The target was the PDZ domain of syntrophin-1 from Caenorhabditis elegans: TVRVVKYDGNGLGISIKGGRDNNMPIVISKIFKGMAADQAGELFLDDVIISVNGENLLDASHEEAVRALKRAGRVVDLQVQYRR

The starting binder was an antibody Fv: VH: QVQLQESGPGLVKPSQTLSLTCSFSGFSMPKDYYGIGWIRQPSGKGLEWLAHINDEGITFYNPSLKSRLTISKDTSKNQVSLKITSVTAADTAVYFCARNLAFTTYFDSWGQGTLVTVSS VL: DIQMTQSTSSLSASVGDRVTITCRASQSISSNLNWYQQKPGKAVKLLIYWASSLQSGVPSRFSGSGSGTDYTLTISSLQQEDFATYFCQQDLDNPLTFGQGTKLEIK

Predicted complex (target, then binder):
Amino acid sequence: TVRVVKYDGNGLGISIKGGRDNNMPIVISKIFKGMAADQAGELFLDDVIISVNGENLLDASHEEAVRALKRAGRVVDLQVQYRR
Amino acid sequence: QVQLQESGPGLVKPSQTLSLTCSFSGFSMPKDYYGIGWIRQPSGKGLEWLAHINDEGITFYNPSLKSRLTISKDTSKNQVSLKITSVTAADTAVYFCARNLAFTTYFDSWGQGTLVTVSS
Amino acid sequence: DIQMTQSTSSLSASVGDRVTITCRASQSISSNLNWYQQKPGKAVKLLIYWASSLQSGVPSRFSGSGSGTDYTLTISSLQQEDFATYFCQQDLDNPLTFGQGTKLEIK
Repeated sequence: TVRVVKYDGNGLGISIKGGRDNNMPIVISKIFKGMAADQAGELFLDDVIISVNGENLLDASHEEAVRALKRAGRVVDLQVQYRR
Repeated sequence: QVQLQESGPGLVKPSQTLSLTCSFSGFSMPKDYYGIGWIRQPSGKGLEWLAHINDEGITFYNPSLKSRLTISKDTSKNQVSLKITSVTAADTAVYFCARNLAFTTYFDSWGQGTLVTVSS
Repeated sequence: DIQMTQSTSSLSASVGDRVTITCRASQSISSNLNWYQQKPGKAVKLLIYWASSLQSGVPSRFSGSGSGTDYTLTISSLQQEDFATYFCQQDLDNPLTFGQGTKLEIK
């Protein structure tokens, strides 16, 4: 589990791909330099996002994952698994 | 119905500031979690990404042009603007705005583009 | 910066043909690759995202494949409306970069 804290004016700073609707798990596809996820230093490209603040994403559509990440607020607890 | 439309001056003289506006409808940046980016295409050439502002107002710029670019949004008017300072003939292009869903960096809807010519 | 190369700038084909368009990245992009269609004077249209995912409303004759540095867009049975210019775009890293385009023309 990786905890990411967003400060004022600093977004989470990731992109994701995948979802049930694409027969793929939700994975981190991009980490923006200098933003919260990069500063945490514990997230990597192709990590599978298993849950966000306890909300399971293993069977989530892409849009469900977007909404879960947007609902997470300032403190974002990500349960991740290295895909490779 | 999602629509994006670019507007701009058509003709700009060298060294001046180019101002572009993207007006959109059929979605809301904060409610639907969309960002807006700007891409340009010089005549007969490829596409060049310029800048992006996300649904939360965080900005991203192409490093090769960053010193000359400013992107901003006006959520109440459903508009995003781009300014390019100190233009030259190399800035002559068709300018597009396009949207992306939060946490993606592909553009799922584009405007038709607006031609801007930099000429004396 | 990640450079995207479409080695073929122009391709001629007939209605009904199976067409492939290729795109090469200067480094591995792990399927962070999108395909767009452009017709003169028209808005650019997204076809494929994440290398192989079909955008809603795009006909199933379009498909994408590839991994690492090498990617392809395939049109299984070319239709009259498919004559256009096709661009690939990587979204692994900023700046976002596009291939120079492949123009598909009537034979």

All structures and binding effects described here were computed, and only experiments could confirm them. Residues are numbered sequentially along each chain, without an antibody numbering scheme.

The site centred on a target strand and a nearby helix. VH Phe103 lay against Ile14 and Ile16 of the strand and Val66, Leu69 and Lys70 of the helix. Three target lysines made polar contacts: Lys70 with VH Asp55 and Glu56, Lys17 with VL Ser30, and Lys30 with VL Asn94. Elsewhere, VH Ile58 and Phe60 covered a target loop bearing Phe32 and Met35, while VL Trp50 rested on target Lys17, Gly18, Asn22 and His62. Each mutant was built from and compared with the best design so far, called the template.

## VL Asn32→Tyr

VL Asn32, in CDR-L1, only grazed target Lys17 and Ser29. With tyrosine in its place, predicted binding was reduced. The mutant could not be placed reliably on the target, so its contacts were unknown. The ring may have needed more room than the site offered.

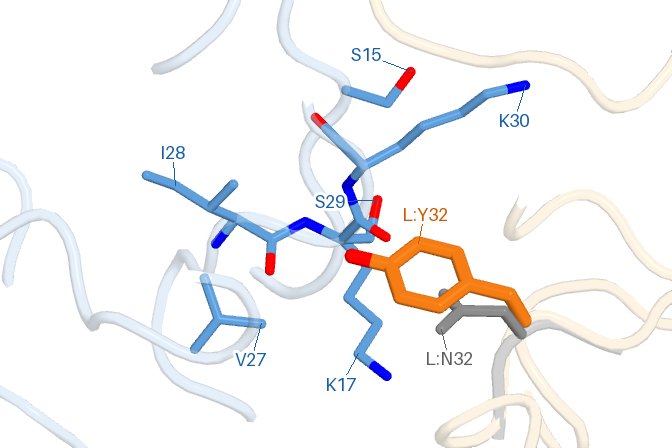
VL Asn32→Tyr is overlaid on the template pose, with the old side chain gray, the new one orange, and target Ser15, Lys17, Val27, Ile28, Ser29 and Lys30 blue. Here and below, any dashes link polar atoms that lie close in one sampled model; some don't hold up in repeat predictions, and the text doesn't count them.

## VL Tyr49→Ser

The framework residue VL Tyr49 made marginal contact with target Asn22. Shortening it to serine was disfavored by the calculation, and no dependable binding geometry emerged. So small a contact hardly explained the loss, although the ring might have supported its neighbour, VL Trp50.

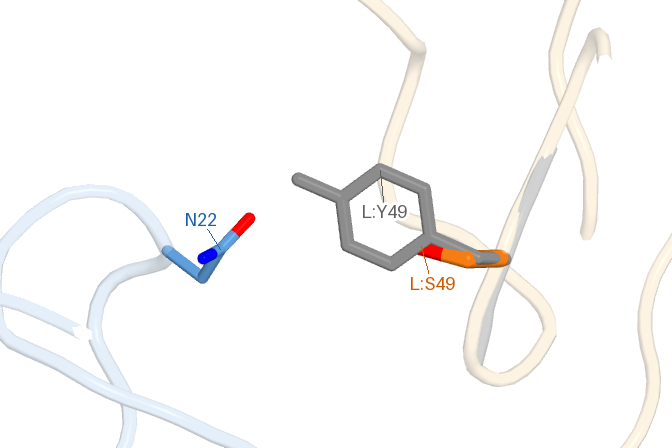
VL Tyr49→Ser is laid onto the template pose beside target Asn22.

## VL Ser30→Arg

In CDR-L1, VL Ser30 hydrogen-bonded through its backbone to target Lys17. Changing it to arginine was predicted to strengthen binding greatly, and this mutant became the template.

Arginine kept the backbone bond, lay against target Leu45 and formed a salt bridge with target Asp46. VL Asn32 also gained a hydrogen bond to the backbone of target Ser29. Arginine probably suited this spot because its long side chain could cover a hydrophobic residue while carrying a positive charge to an acidic one.

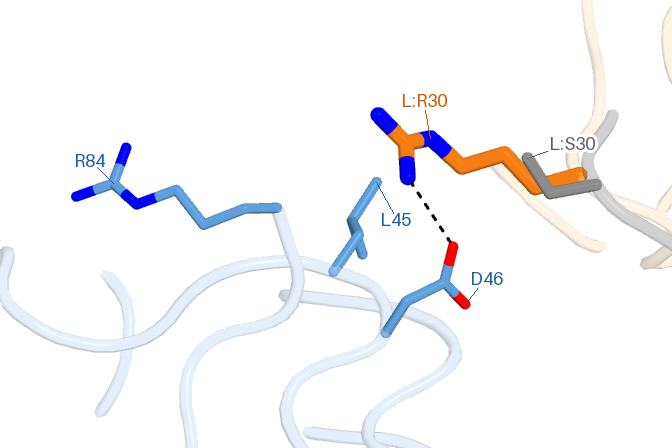
VL Ser30→Arg is shown with target Leu45, Asp46 and Arg84.

## VL Asn32→Tyr alongside Arg30

Tyrosine was tried again at VL position 32, where the template's asparagine now hydrogen-bonded to target Lys17 and the backbone of Ser29. Predicted affinity was far lower, and the model of the complex was again unreliable. The losses in both backgrounds suggested that a small amide fitted here more easily than a bulky ring.

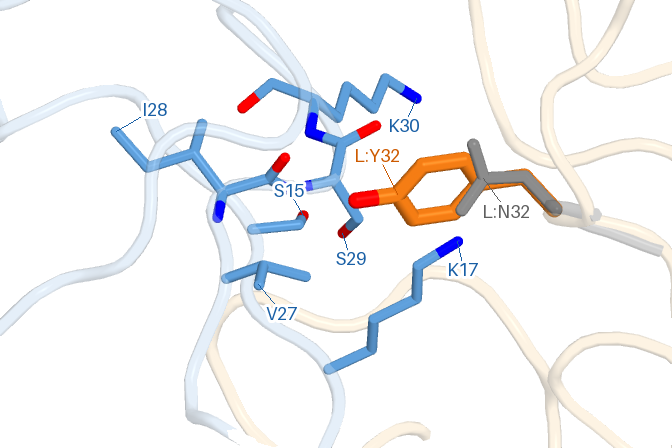
VL Asn32→Tyr is superimposed on the template pose near target Ser15, Lys17 and Val27 through Lys30.

## VH Asp55→Trp

VH Asp55, in CDR-H2, formed one of the two salt bridges with target Lys70. Tryptophan here was expected to reduce affinity sharply. No trustworthy pose was available to show why, but the change removed a complementary charge and added considerable bulk, and either could have mattered.

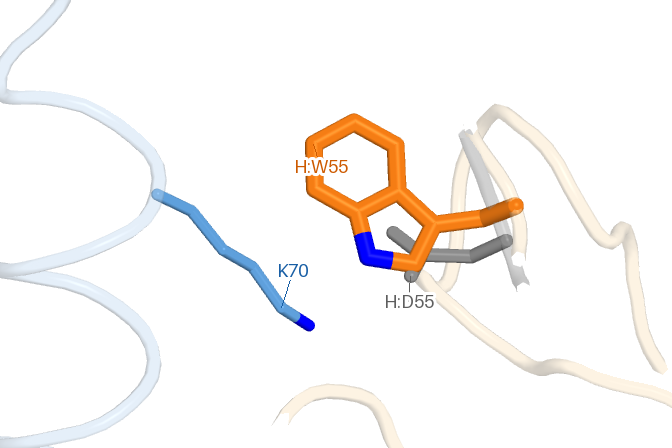
VH Asp55→Trp appears next to target Lys70.

## VH Ala102→Glu

VH Ala102, in CDR-H3, lightly brushed target Val66 and Lys70. When it became glutamate, predicted binding was essentially unchanged, so the template kept alanine.

The glutamate did lie against Lys70 and form a salt bridge with it. That lysine already had two acidic partners, however, and a third may have repaid no more than the cost of taking a carboxylate partly out of water.

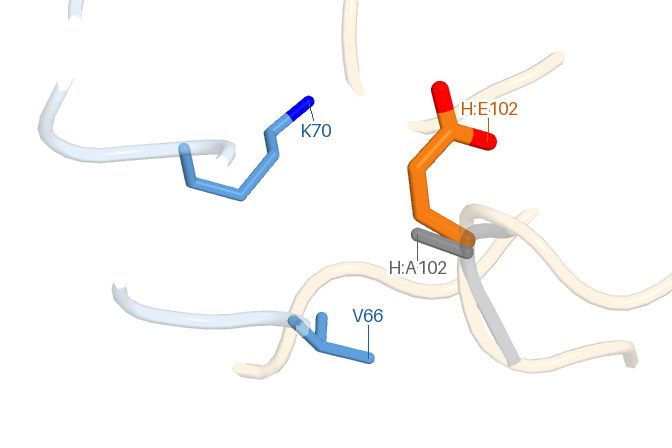
VH Ala102→Glu is drawn with target Val66 and Lys70.

## VH Phe103→Met

VH Phe103, in CDR-H3, touched target Ile14, Ile16, Val66, Leu69 and Lys70, and its backbone hydrogen-bonded to that of Ile16. The calculation disfavored methionine at this position.

The backbone bond and the contacts with Leu69 and Lys70 survived, but packing against both isoleucines and Val66 was lost, as was the bond from VL Asn32 to target Ser29. Although hydrophobic, the slender, flexible methionine apparently filled the pocket less well than a broad ring.

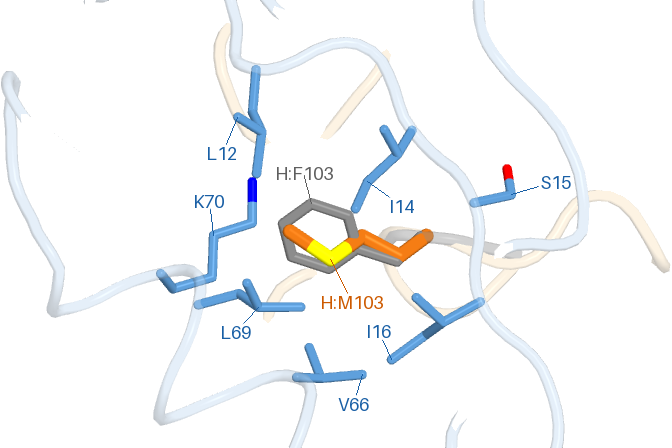
VH Phe103→Met is shown among target Leu12, Ile14, Ser15, Ile16, Val66, Leu69 and Lys70.

## VH Phe103→Val

The same phenylalanine, spanning the target's strand and helix, was next changed to the short, branched valine. Predicted binding was greatly reduced.

Valine retained the backbone bond and touched target Ile16 and Val66, but no longer packed against Ile14, Leu69 or Lys70. VL Asn32 again lost its bond to target Ser29. Valine was probably too small to fill the space, which suggested that hydrophobicity alone was insufficient.

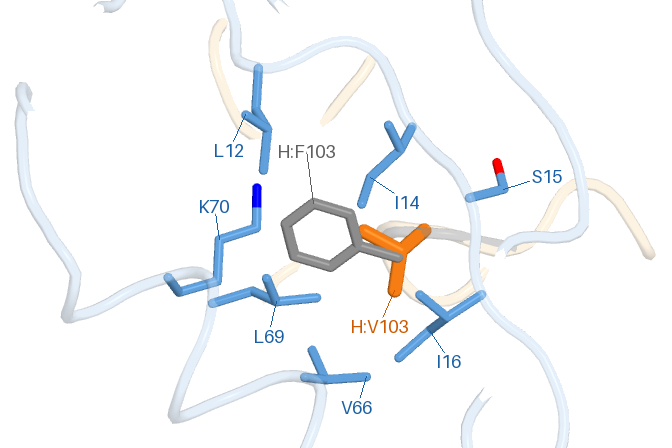
VH Phe103→Val is seen with target residues including Ile14, Ile16, Val66 and Leu69.

## VH Phe103→Gln

Glutamine put a polar amide where the ring of VH Phe103 had met mostly aliphatic target side chains. This change was predicted to weaken binding severely.

The backbone bond persisted, and glutamine touched target Ile16, Val66 and Leu69. VH Thr104 gained contact with target His62, while the bond between VL Asn32 and target Ser29 disappeared. Burying an amide in oily surroundings was probably costly. All three replacements kept the backbone bond yet lost packing against target Ile14, pointing to side-chain fit as the advantage of phenylalanine.

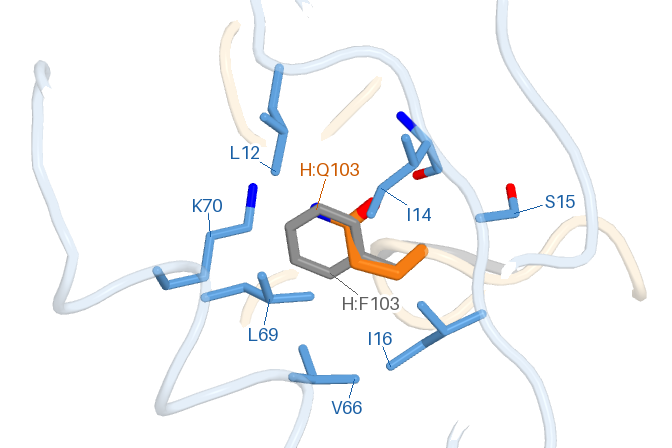
VH Phe103→Gln is displayed with target Leu12, Ile14 through Ile16, Val66, Leu69 and Lys70.

## VL Asp91→Leu

VL Asp91, in CDR-L3, had only a glancing contact with target Lys30. Its replacement by leucine was strongly disfavored by the calculation, and the bound arrangement became uncertain. Direct contacts did not account for so large an effect. The aspartate may have helped shape the loop or supplied useful negative charge near the lysine.

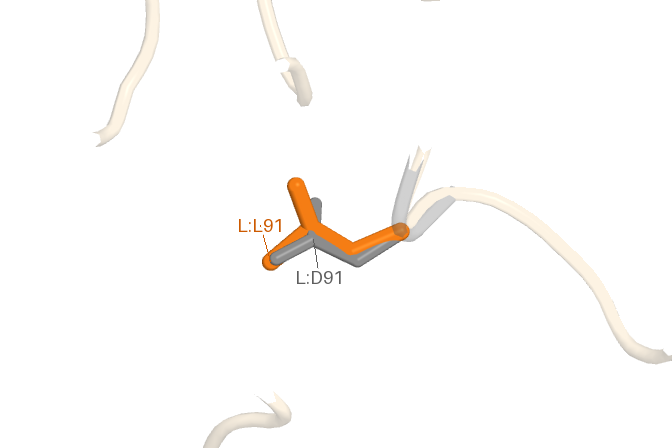
VL Asp91→Leu is overlaid on the template pose, with no target residue near enough to be drawn.

## VL Arg30→Asn

VL Arg30 touched target Leu45, paired with Asp46 and bonded through its backbone to Lys17. With asparagine there, predicted affinity was lower.

Asparagine kept the backbone bond and hydrogen-bonded to Asp46, but the salt bridge and Leu45 contact were gone, along with the bond from VL Asn32 to target Ser29. Like the original serine, it seemed to lack the reach and charge that this patch rewarded.

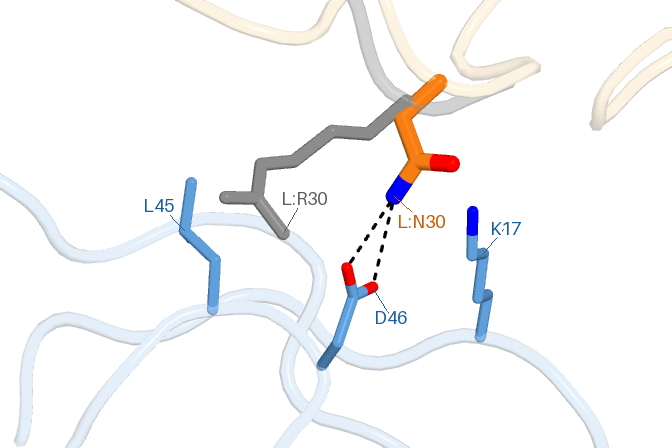
VL Arg30→Asn is pictured with target Lys17, Leu45 and Asp46.

## VH Tyr33→Pro

VH Tyr33, in CDR-H1, leaned on the target helix at Lys70. Proline in this position was expected to reduce affinity.

The Fv adopted a different pose, in which the proline met target Phe32. Losing the aromatic ring or restricting the loop backbone could have been responsible, but the shift made a single cause hard to assign.

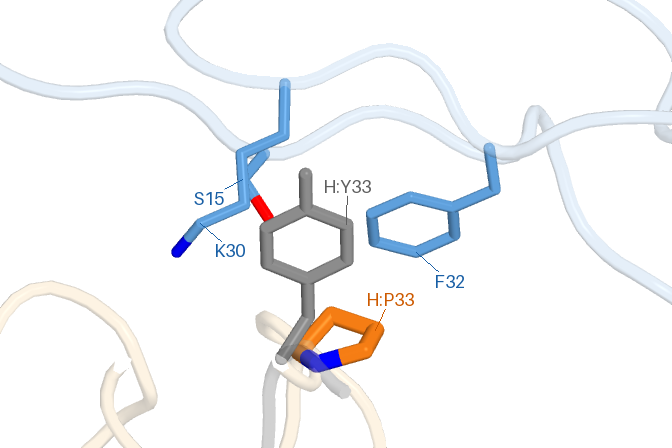
VH Tyr33→Pro is shown near target Ser15, Lys30 and Phe32, with the template laid onto the mutant's pose.

## VL Asn94→Pro

In CDR-L3, VL Asn94 made a hydrogen bond with target Lys30. Predicted binding was reduced when proline took its place.

Proline still touched Lys30, but without the hydrogen bond, and VL Asn32 lost its bond to target Ser29. The likely drawback was that a nonpolar ring offered no partner for the lysine's charged tip.

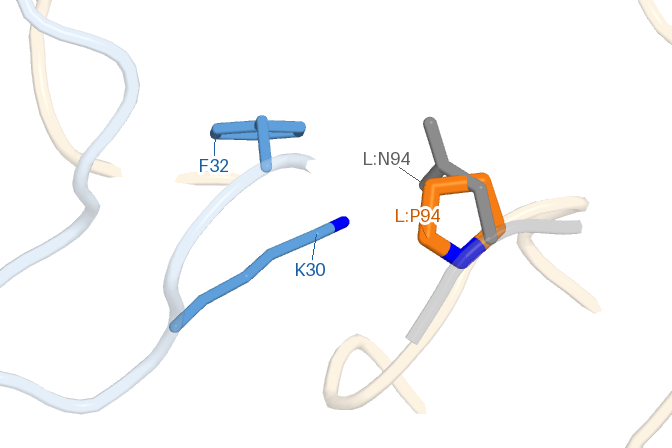
VL Asn94→Pro appears with target Lys30 and Phe32.

## VL Asn94→Asp

VL Asn94, the hydrogen-bond partner of target Lys30, was then changed to the similarly sized aspartate. Predicted binding was improved, and the change joined VL Arg30 in the template.

A salt bridge with Lys30 replaced the neutral hydrogen bond. Aspartate probably helped by adding a complementary charge with almost no alteration in shape. The order at this position fitted that reading: an acid ranked above an amide, which ranked above proline.

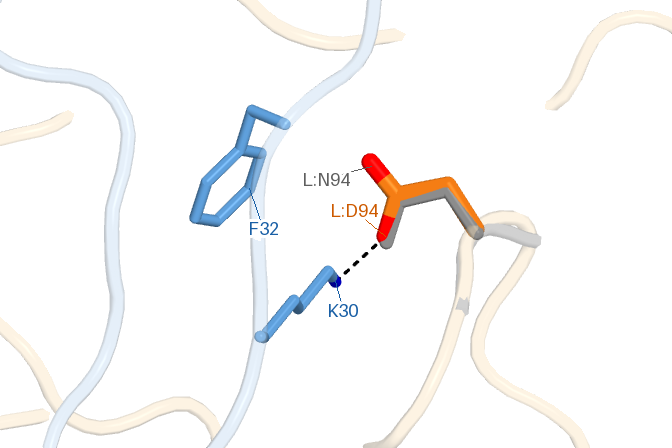
VL Asn94→Asp is drawn beside target Lys30 and Phe32.

## VH Tyr33→Asp

In this template, VH Tyr33 rested against both Arg67 and Lys70 of the target. Exchanging it for aspartate was predicted to weaken binding.

Aspartate touched Lys70 and formed a salt bridge with it, and VH Asp55 gained packing against the same lysine. However, the Arg67 contact vanished and VH Glu56 lost its own bridge to Lys70. One ion pair had apparently been traded for another at the expense of the ring. As with VH Ala102→Glu, another acid near this lysine brought no predicted benefit.

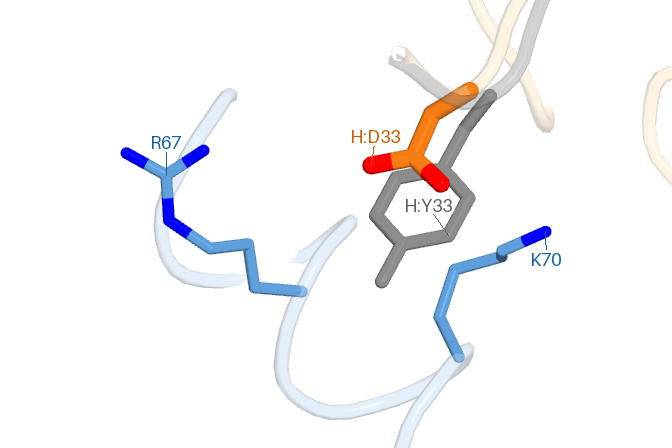
VH Tyr33→Asp is shown with target Arg67 and Lys70.

## VH Thr105→Glu

VH Thr105, in CDR-H3, was only just in contact with target Ser15, Lys30 and Phe32. Glutamate here was expected to enhance affinity, and the change was carried forward.

The longer side chain lay against Lys30 and Phe32 and formed a salt bridge with Lys30. Meanwhile, VH Ile58 lost contact with target Asn10, VL Leu92 lost contact with target Leu45, and VL Asn32 lost its bond to target Ser29. The added packing and charge pairing seemed to outweigh these losses. The Ser29 bond, also missing from several disfavored mutants, was thus unlikely to be essential.

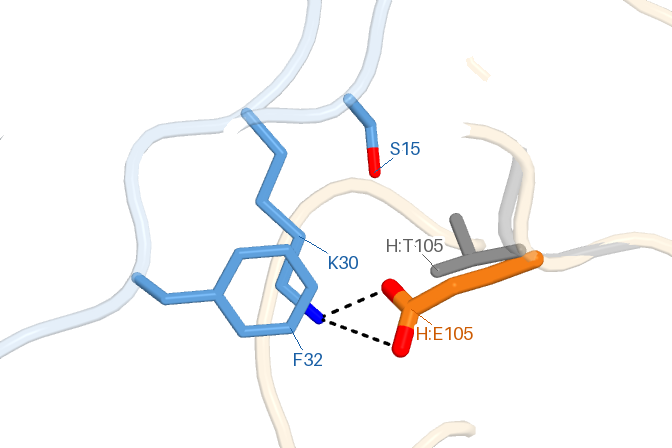
VH Thr105→Glu is seen with target Ser15, Lys30 and Phe32.

## The resulting design

The best design overall combined VL Ser30→Arg, VL Asn94→Asp and VH Thr105→Glu. Its predicted affinity was far higher than that of the starting Fv, and its interface was modelled with confidence.

Its sequence was: VH: QVQLQESGPGLVKPSQTLSLTCSFSGFSMPKDYYGIGWIRQPSGKGLEWLAHINDEGITFYNPSLKSRLTISKDTSKNQVSLKITSVTAADTAVYFCARNLAFTEYFDSWGQGTLVTVSS VL: DIQMTQSTSSLSASVGDRVTITCRASQSIRSNLNWYQQKPGKAVKLLIYWASSLQSGVPSRFSGSGSGTDYTLTISSLQQEDFATYFCQQDLDDPLTFGQGTKLEIK

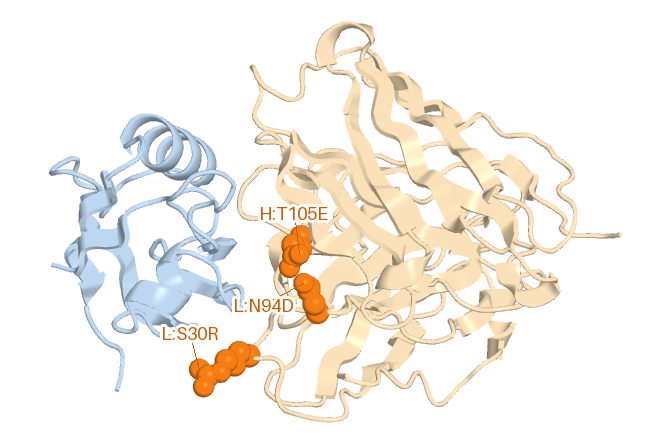
The whole complex is shown with the target pale blue, the Fv pale orange, and the side chains of VL Arg30, VL Asp94 and VH Glu105 as orange spheres.

## What the target wanted

The predictions favored an aromatic anchor surrounded by well-placed charges. Phenylalanine at VH 103 suited the hydrophobic pocket between strand and helix better than the flexible, smaller or polar alternatives tried. The largest predicted gain came from a long, positive side chain at VL 30, reaching target Leu45 and Asp46. Acids were favored at VL 94 and VH 105, both pairing with target Lys30, while VH Asp55, Glu56 and Tyr33 engaged target Lys70. VH Ile58, Phe60 and Leu101 and VL Trp50 and Ser53 also lined the interface, but their preferences went untested.

The calculations argued against bulky rings at VL 32 and VH 55, proline at VH 33 and VL 94, and further acids around target Lys70, which added nothing at best. Light contact was also no assurance that a residue could be replaced: the predictions favored changing VH Thr105, but preferred VL Tyr49 to serine and VL Asp91 to leucine.